# Tuning an antibody against 5-carboxymethyl-2-hydroxymuconate isomerase

The target is the bacterial enzyme 5-carboxymethyl-2-hydroxymuconate isomerase. Its site spans helices and nearby loops, where small nonpolar side chains lie among polar and charged ones.

Target sequence: MPHIIVEYSKNLEAGHAIQPMIEKMHAALAQEGVDQSRIKTRAIALDHYVVGDKGNAGAMCHITLLLLEGRDDATKNKYGAPLHEIAVQTLSSKALSVAVTLEVRDMQAASYLV

Starting antibody Fv: VH: QVQLQQSDAELVKPGASVKISCKASGYTFTYFYIHWAKQKPEQGLEWIGYIVIKNGLAKYNEKFKGKATLTADKSSSTAYMQLNSLTSEDSAVYFCKRHFPGHWGQGTTLTVSS VL: DIQMTQSPASLSVSVGETVTITCRASENVNKSVAWYQQKQGKSPQLLVYAASVLADGVPSRFSGSGSGTQYSLKINSLQSEDFGSYYCQHSSEDFTTFGGGTRLEIK

Predicted structure:
């Protein structure tokens, strides 16, 4: 049931392999014991973005990990930390500084349909 | 670079206690659990337990309850394992390991000898 | 608790041979299996995670496979630096289990 959603500025495509990056994220969450068949992982290239005081000359990657509710903060950090680390390592560049962020958010079990 | 630096080898007498340290660097210490493992000479790895760095709670392999105590100091980015009531059966190399992706300390050799 | 049964316990092989090491879980572990290499006198190093994904910097002659209860690590065209011990690992929310290990020795 987890969803990994990667939103990134399109200016990152020229120097980086996005599909391999999200495959590593998918596998990293599976290593935590989550049934891999239930994980949905996707990346969305952003044509329009503004990054801090750099405008569209900046670069960003934001990762949202959606989990069913009921996990504590330590567990959310455990699941999220590897995903953030993969993105930082993949998107490192001397030519372009990339703002890499991650948030873990709860999905409400009562309204989540399978 | 993720690094886990363990304390030096120990030579101790039966009945004593020892405290082995594991200093972490190159990542956010509170984001990852620290595991500990035992390895006797020419033998396999045996899991001792882990500590949740964020909240200080530990989980133990039943075999090591009462033998091992896991703690951490967030301000120094250091995890600790104390071993009590030492016998010759406790002579081994002890490793700390970051949860996933797993980076290992270099090991601490403990020799318990009369 | 989940047990990981690793085989063989030891193996004598020559450089250039292909090696397969297996790890059987006592119940379905849903590809939550990692493989580590440990050279003598050194700490273990991650080779494979999620059953089949190579860790960064690991040579392509290593590969992992498996599902359910059966998992394998394969080393094609063994090199002299590949001798040492290999361990499978499964982790759950509550515990970690290692396989018994495989010592890979020069024939």
């Amino acid at each position: 049931m987890p969803h990994i959603i990667v939103e990134y500025s399109k200016n990152l495509e020229a120097g980086h392999a996005i599909q391999p990056m999200i495959e590593k994220m998918h596998a990293a969450l599976a290593q935590e014991g989550v049934d891999q068949s239930r994980i949905k992982t996707r990346a969305i290239a952003l044509d329009h973005y503004v990054v801090g005081d750099k405008g569209n000359a900046g670069a960003m990657c934001h990762i949202t990990l959606l989990l069913l509710e009921g996990r504590d903060d330590a567990t959310k950090n455990k699941y999220g930390a590897p995903l953030h680390e993969i993105a930082v390592q993949t998107l490192s560049s001397k030519a372009l500084s990339v703002a890499v962020t991650l948030e873990v958010r709860d999905m409400q079990a009562a309204s989540y349909l399978v | 670079q993720v690094q886990l630096q363990q304390s030096d080898a120990e030579l101790v007498k039966p009945g004593a206690s020892v405290k082995i340290s594991c200093k972490a660097s190159g990542y956010t210490f509170t984001y990852f659990y620290i595991h500990w493992a035992k390895q006797k000479p020419e033998q396999g790895l045996e899991w001792i337990g882990y500590i949740v760095i964020k909240n200080g709670l530990a989980k133990y392999n039943e075999k090591f309850k009462g033998k091992a105590t896991l703690t951490a100091d967030k301000s120094s980015s250091t995890a600790y394992m104390q071993l009590n009531s030492l016998t010759s059966e406790d002579s081994a190399v002890y490793f700390c390991k970051r949860h996933f992706p797993g980076h290992w300390g270099q090991g601490t050799t403990l020799t318990v000898s009369s | 608790d989940i047990q990981m049964t690793q085989s063989p316990a030891s193996l004598s092989v020559s450089v250039g041979e292909t090696v397969t090491i297996t790890c059987r879980a006592s119940e379905n572990v849903n590809k939550s299996v990692a493989w580590y290499q440990q050279k003598q006198g050194k700490s273990p190093q991650l080779l494979v995670y999620a059953a089949s994904v190579l860790a960064d910097g690991v040579p392509s002659r290593f590969s992992g496979s498996g599902s359910g209860t059966q998992y394998s690590l394969k080393i094609n065209s063994l090199q002299s630096e590949d001798f040492g011990s290999y361990y499978c690992q499964h982790s759950s929310e509550d515990f970690t289990t290692f396989g018994g290990g495989t010592r890979l020795e020069i024939k």

All structures and changes in binding described here come from computation, and no experiment has checked them.

Binder residues are marked HC (heavy chain) or LC (light chain), and unmarked residues belong to the target. Numbering runs sequentially along each chain rather than by an antibody scheme. Each step applies swaps to the reference, the best design so far.

## Step 1

What do HC Y31R, HC F32Y and LC T96E do together?

Prediction: Binding is computed to be weaker, so the starting design remains the reference. In CDR-H1, HC R31 rests against H84, whereas the tyrosine only grazed N77 and A81. HC Y32 keeps A81 and hydrogen-bonds to E85 but loses the phenylalanine's contact with P82. LC position 96 has no lasting contact either way. An added hydrogen bond does not guarantee a gain.

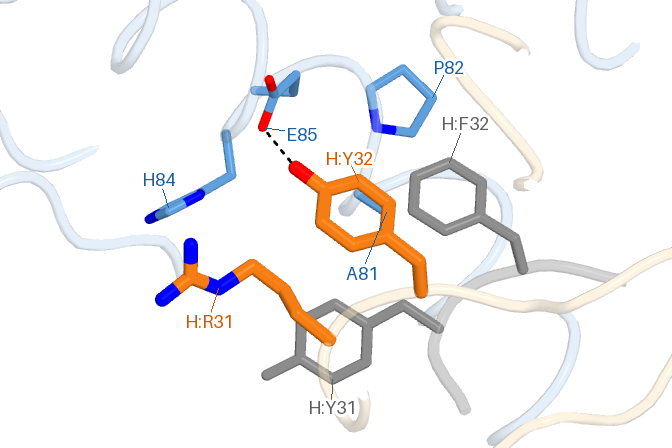
HC F32Y and HC Y31R, with old side chains gray, new ones orange, and target A81, P82, H84 and E85 blue. In every panel, a dashed line is a polar contact in that particular model; the discussion ignores those that don't recur across predictions.

## Step 2

How does LC S32Y, in CDR-L1, affect binding?

Prediction: Predicted binding is much weaker, and the swap is dropped. The serine sits against Q31 and hydrogen-bonds to its backbone. The variant cannot be placed reliably, but a tyrosine ring is probably too large for such a close approach.

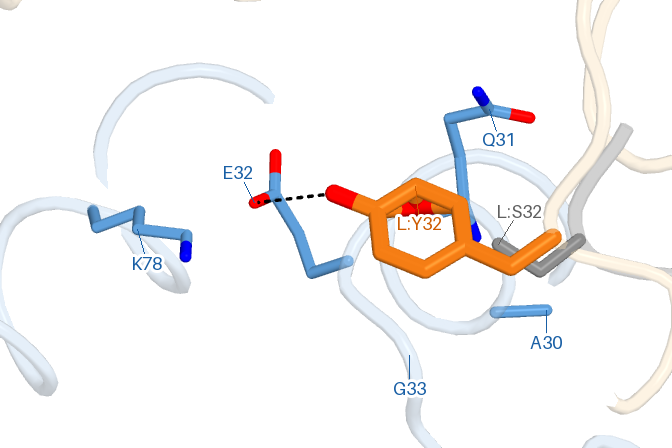
LC S32Y beside target A30, Q31, E32 and G33.

## Step 3

What follows from HC F32N, LC A34G and LC D56L?

Prediction: The set gives much weaker predicted binding and is discarded. In the reference, HC F32 covers A81 and P82, LC A34 brushes Q31, and LC D56 forms a salt bridge with K24. The variant's placement is uncertain, though losing both a ring and a charge pair could explain the drop.

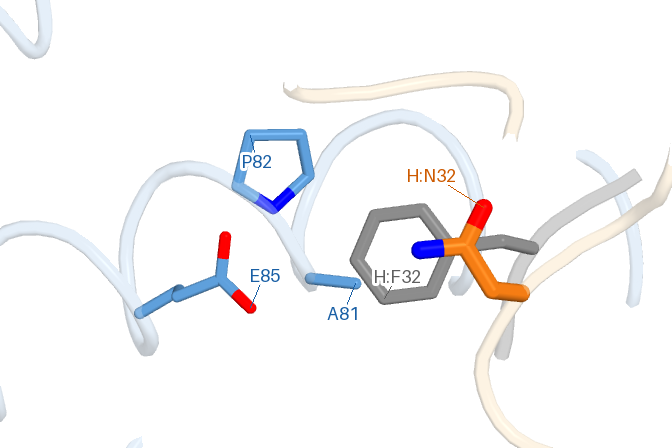
HC F32N laid onto the earlier design's pose, near target A81, P82 and E85.

## Step 4

How does the design fare with HC K54N, HC F100E and LC A34Q?

Prediction: Modelled binding is far weaker, and the reference stands. HC F100, in CDR-H3, lies against A28, Q31 and P82, while HC K54 and LC A34 only skim N77 and Q31, respectively. No dependable structure emerges for the variant. A charge in the ring's largely nonpolar niche is a plausible cause, but it is not tested alone.

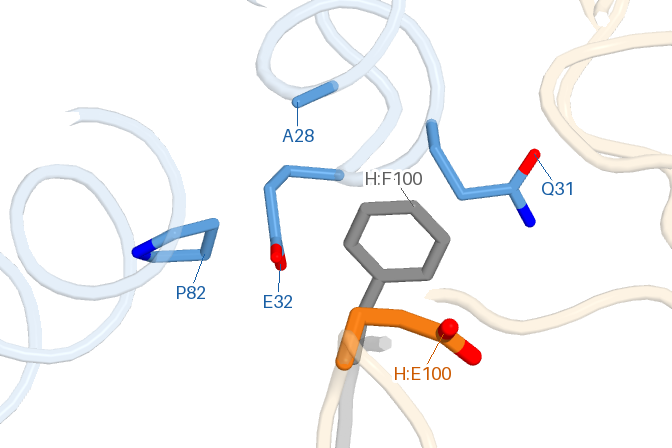
HC F100E laid onto the earlier design's pose, among target A28, Q31, E32 and P82.

## Step 5

What happens with HC R98I, in CDR-H3?

Prediction: Predicted binding becomes much weaker, so the arginine stays. It forms a salt bridge with E85 that isoleucine cannot make. This suggests the charge pair matters, although the variant's own contacts are unresolved.

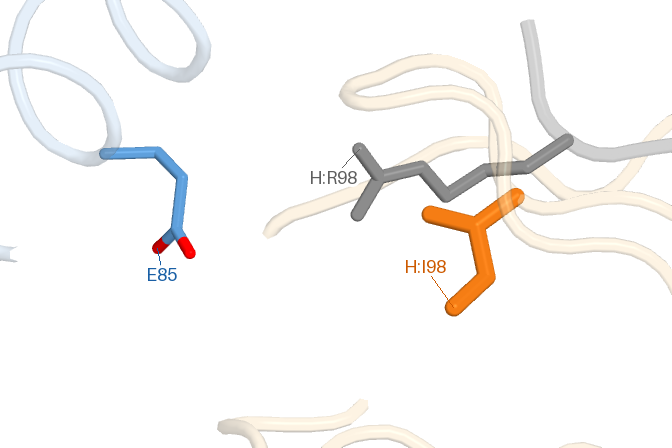
HC R98I next to target E85.

## Step 6

What is the effect of HC F32Q, HC K54G and LC K31Y?

Prediction: Weaker binding is expected, and none is kept. HC Q32 merely grazes A81 and E85, where the ring lay firmly on A81 and P82. HC G54 gives up a faint touch on N77, and LC position 31 stays marginal. Reduced nonpolar packing may be responsible.

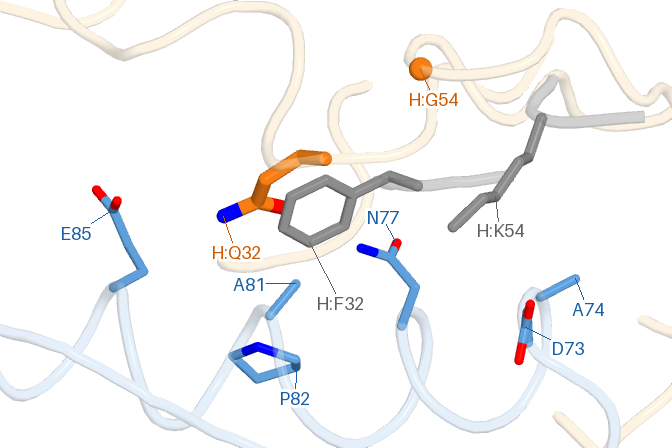
HC F32Q and HC K54G with target N77, A81, P82 and E85.

## Step 7

What does LC N30Y change?

Prediction: Computed binding is about the same, and the swap is not adopted. Both side chains lean on D35, so the larger ring seems to add little, even with a new hydrogen bond from LC S32 to the G33 backbone.

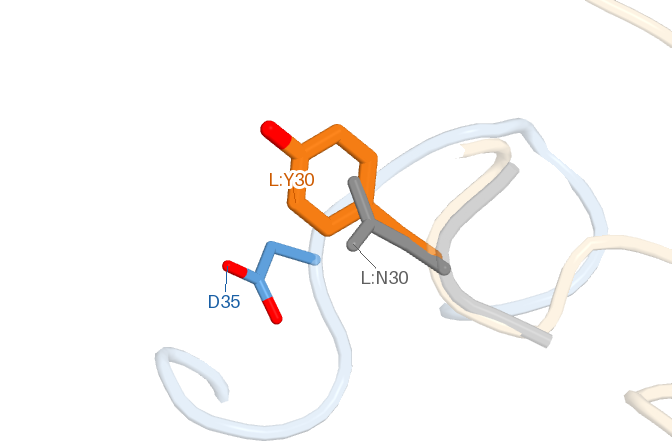
LC N30Y beside target D35.

## Step 8

How does binding respond to HC P101L, in CDR-H3?

Prediction: Predicted binding is stronger, and this design becomes the reference. The proline hardly reaches E85, and the leucine has no stable target contact. However, neighbouring HC F100 trades Q31 for nonpolar I86, and the LC S92 backbone hydrogen-bonds to K78. The benefit is probably indirect, with the loop settling differently once proline's constraint is gone.

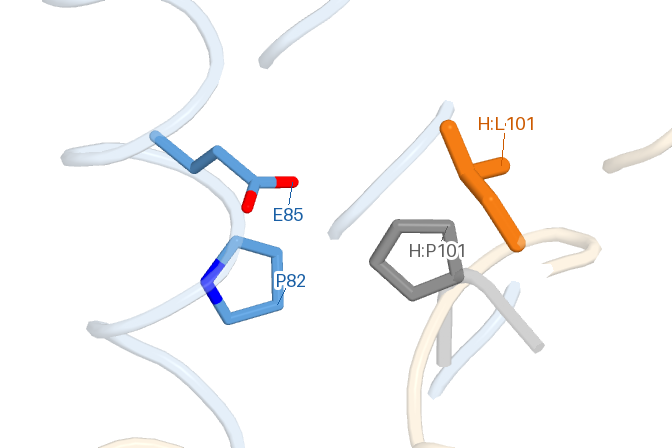
HC P101L near target P82 and E85.

## Step 9

What comes of HC F100I?

Prediction: The model gives much weaker binding, so phenylalanine is retained. Its ring spans A28, P82 and I86, while isoleucine meets only Q31. HC H99 also loses its hydrogen bond to E32. Hydrophobicity alone appears insufficient without the ring's reach.

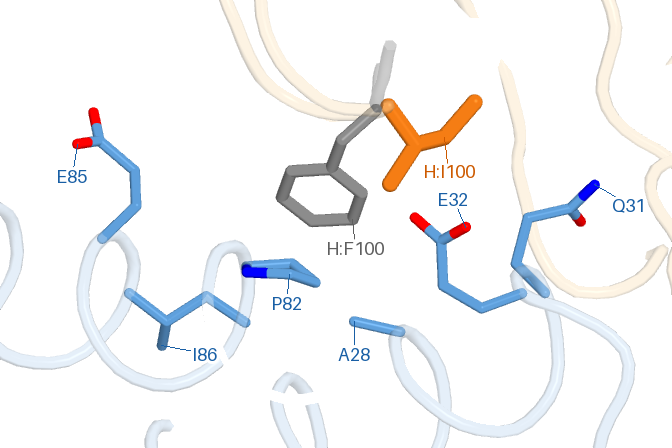
HC F100I among target A28, Q31, P82 and I86.

## Step 10

Where do HC L57D, LC K31N and LC V33Y lead?

Prediction: They yield stronger predicted binding, and all carry forward. HC position 57 still lacks a steady contact, LC position 31 still skims Q31 and Q36, and LC position 33 loses its backbone hydrogen bond to Q31. Nearby, LC N30 gains a hydrogen bond to the G33 backbone, and LC S32 now bonds to Q31 through its own backbone. CDR-L1 may sit better, but the contacts do not clearly explain the gain.

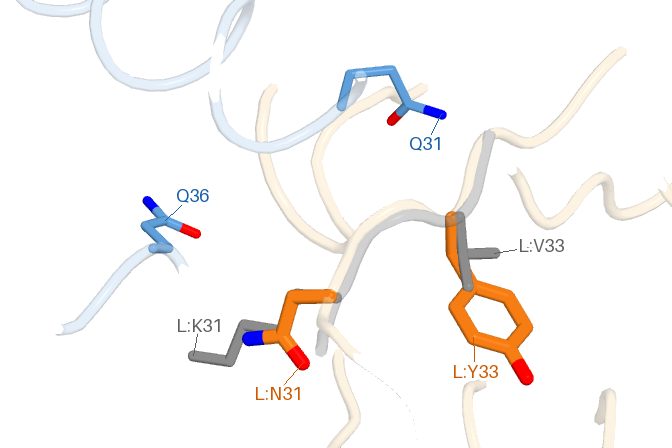
LC K31N and LC V33Y with target Q31 and Q36.

## Step 11

What results from HC F32Y, LC N30Y and LC N31K?

Prediction: Binding is predicted to be far weaker, and the set is rejected. HC Y32 keeps the ring's packing and adds hydrogen bonds to E85 and the A81 backbone. LC Y30 holds D35 but loses G33, while LC K31 only brushes Q36. LC N30Y, neutral in step 7, may cost more now that the asparagine bonds to G33, though the swaps cannot be separated.

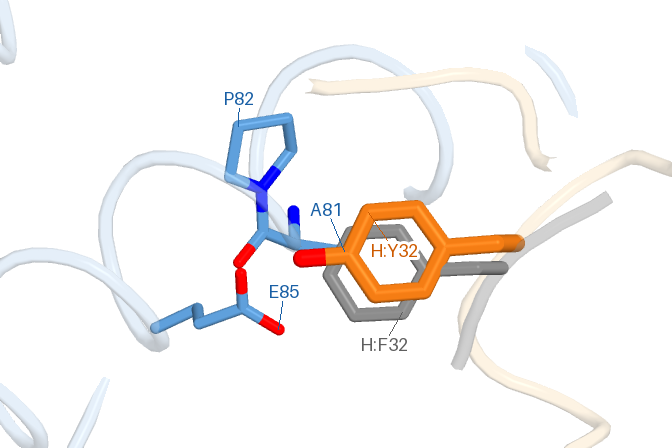
HC F32Y beside target A81, P82 and E85.

## Step 12

How do HC Y33L, HC N55L and LC Y33L play out?

Prediction: Modelled binding is stronger, making this the reference. HC L33 gives up tyrosine's hydrogen bond to the A74 backbone but lies against N77 as well as K78. HC L55 meets D73, where asparagine only grazed A74, and LC L33 restores a backbone hydrogen bond to Q31. HC Y50 and HC V52 gain contacts with K78 and N77, respectively, while HC F32 leaves A81 and P82. A closer fit along this helix may explain the joint gain.

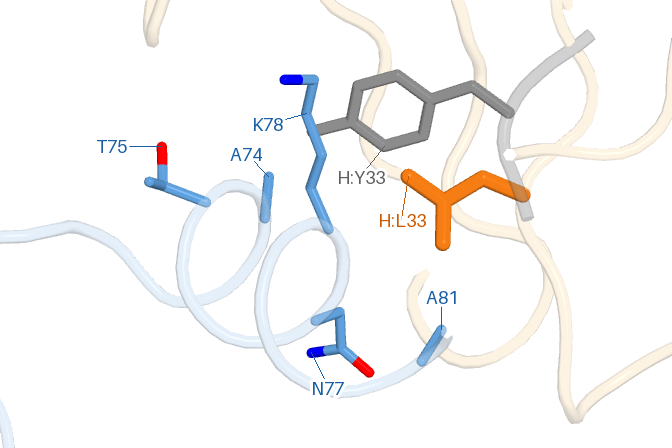
HC Y33L near target A74, N77 and K78.

## Step 13

What does LC E93G, in CDR-L3, do?

Prediction: Expected binding is essentially unchanged, and the glutamate stays. Glycine forfeits a salt bridge with R71, a hydrogen bond to Y79 and packing against T75. New hydrogen bonds from HC K59 to T75 and LC S91 to K78 may compensate.

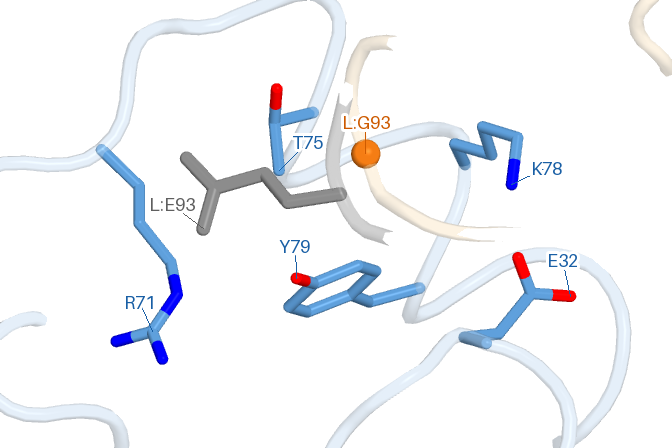
LC E93G with target R71, T75, K78 and Y79.

## Step 14

What if HC Y31D, HC F100I and LC E93G are combined?

Prediction: Predicted binding turns weaker, so the reference holds. HC D31 loses H84, LC G93 again loses R71, and HC I100 touches Q31 and E32 without reaching A28 or P82. HC H99 also loses its hydrogen bonds. Step 9 points to HC F100I as the likeliest cause.

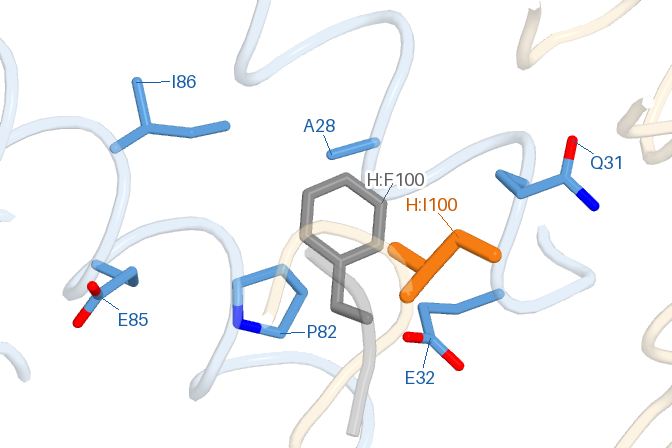
HC F100I among target A28, Q31, E32 and P82.

## Step 15

How do LC Y49I, LC S91F and LC S92R compare with the reference?

Prediction: Computed binding is weaker, and they are set aside. In the framework, LC I49 keeps A27 and Q31 but misses A28. LC F91 presses on Q31 and E32, which serine only brushed, and LC R92 stays peripheral. LC E93 loses its hydrogen bond to Y79, so added bulk may disturb CDR-L3.

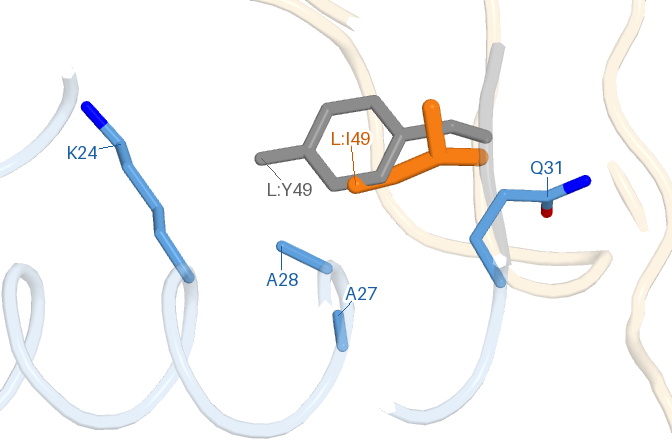
LC Y49I beside target K24, A27, A28 and Q31.

## Step 16

What is the outcome of HC Y31D, HC F32L and HC H99F?

Prediction: Predicted binding stays roughly level, and the reference is kept. HC D31 and HC L32 let go of H84 and E85, respectively. HC F99 exchanges histidine's hydrogen bonds to E32 and the K78 backbone for packing across A81, P82 and E85, which may offset the losses.

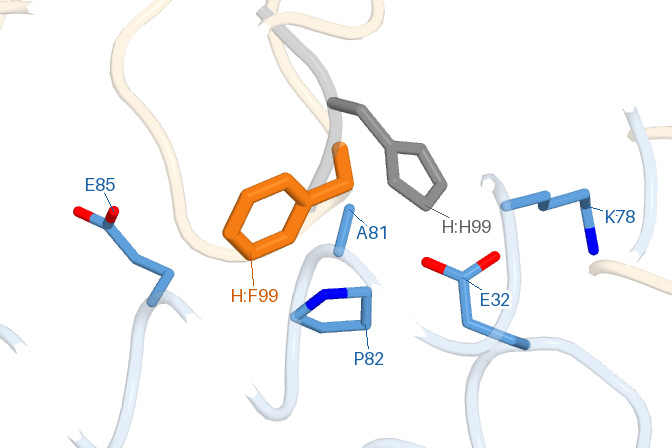
HC H99F with target E32, K78, A81, P82 and E85.

## The resulting design

The best design comes from step 12, with much stronger predicted binding than the start and a confidently modelled interface. It carries HC Y33L, HC N55L, HC L57D, HC P101L, LC K31N and LC V33L.

Final sequence: VH: QVQLQQSDAELVKPGASVKISCKASGYTFTYFLIHWAKQKPEQGLEWIGYIVIKLGDAKYNEKFKGKATLTADKSSSTAYMQLNSLTSEDSAVYFCKRHFLGHWGQGTTLTVSS VL: DIQMTQSPASLSVSVGETVTITCRASENVNNSLAWYQQKQGKSPQLLVYAASVLADGVPSRFSGSGSGTQYSLKINSLQSEDFGSYYCQHSSEDFTTFGGGTRLEIK

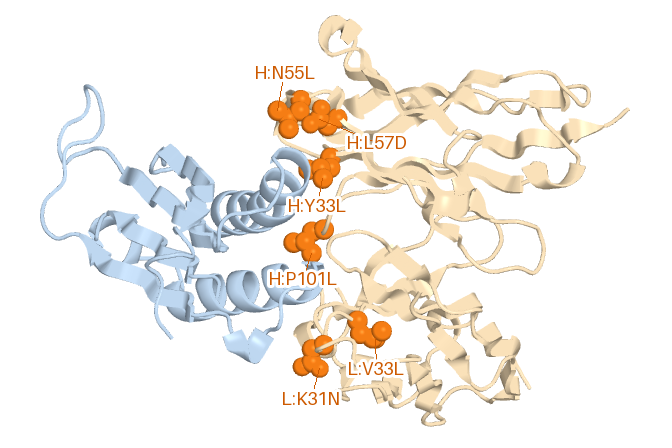
The whole final complex, with the target pale blue, the binder pale orange and side chains that differ from the start as orange spheres.

## What this target wants

The predictions most clearly favor an aromatic ring at HC 100 spanning A28 and P82, arginine at HC 98 opposite E85, and a small hydrogen-bonding side chain at LC 32 against Q31. They also prefer leucine to proline at HC 101, probably for loop shape.

Grouped swaps give more tentative support to leucines at HC 33 and HC 55 along D73, N77 and K78, leucine at LC 33, tyrosine at LC 49, and aspartate at LC 56 facing K24. LC 93 and perhaps HC 99 are more tolerant.

The predictions argue against bulk at LC 32, removing the charge at HC 98, and replacing the ring at HC 100. Polar replacements for HC F32 also warrant caution, since every set containing one has weaker predicted binding, even when it adds hydrogen bonds.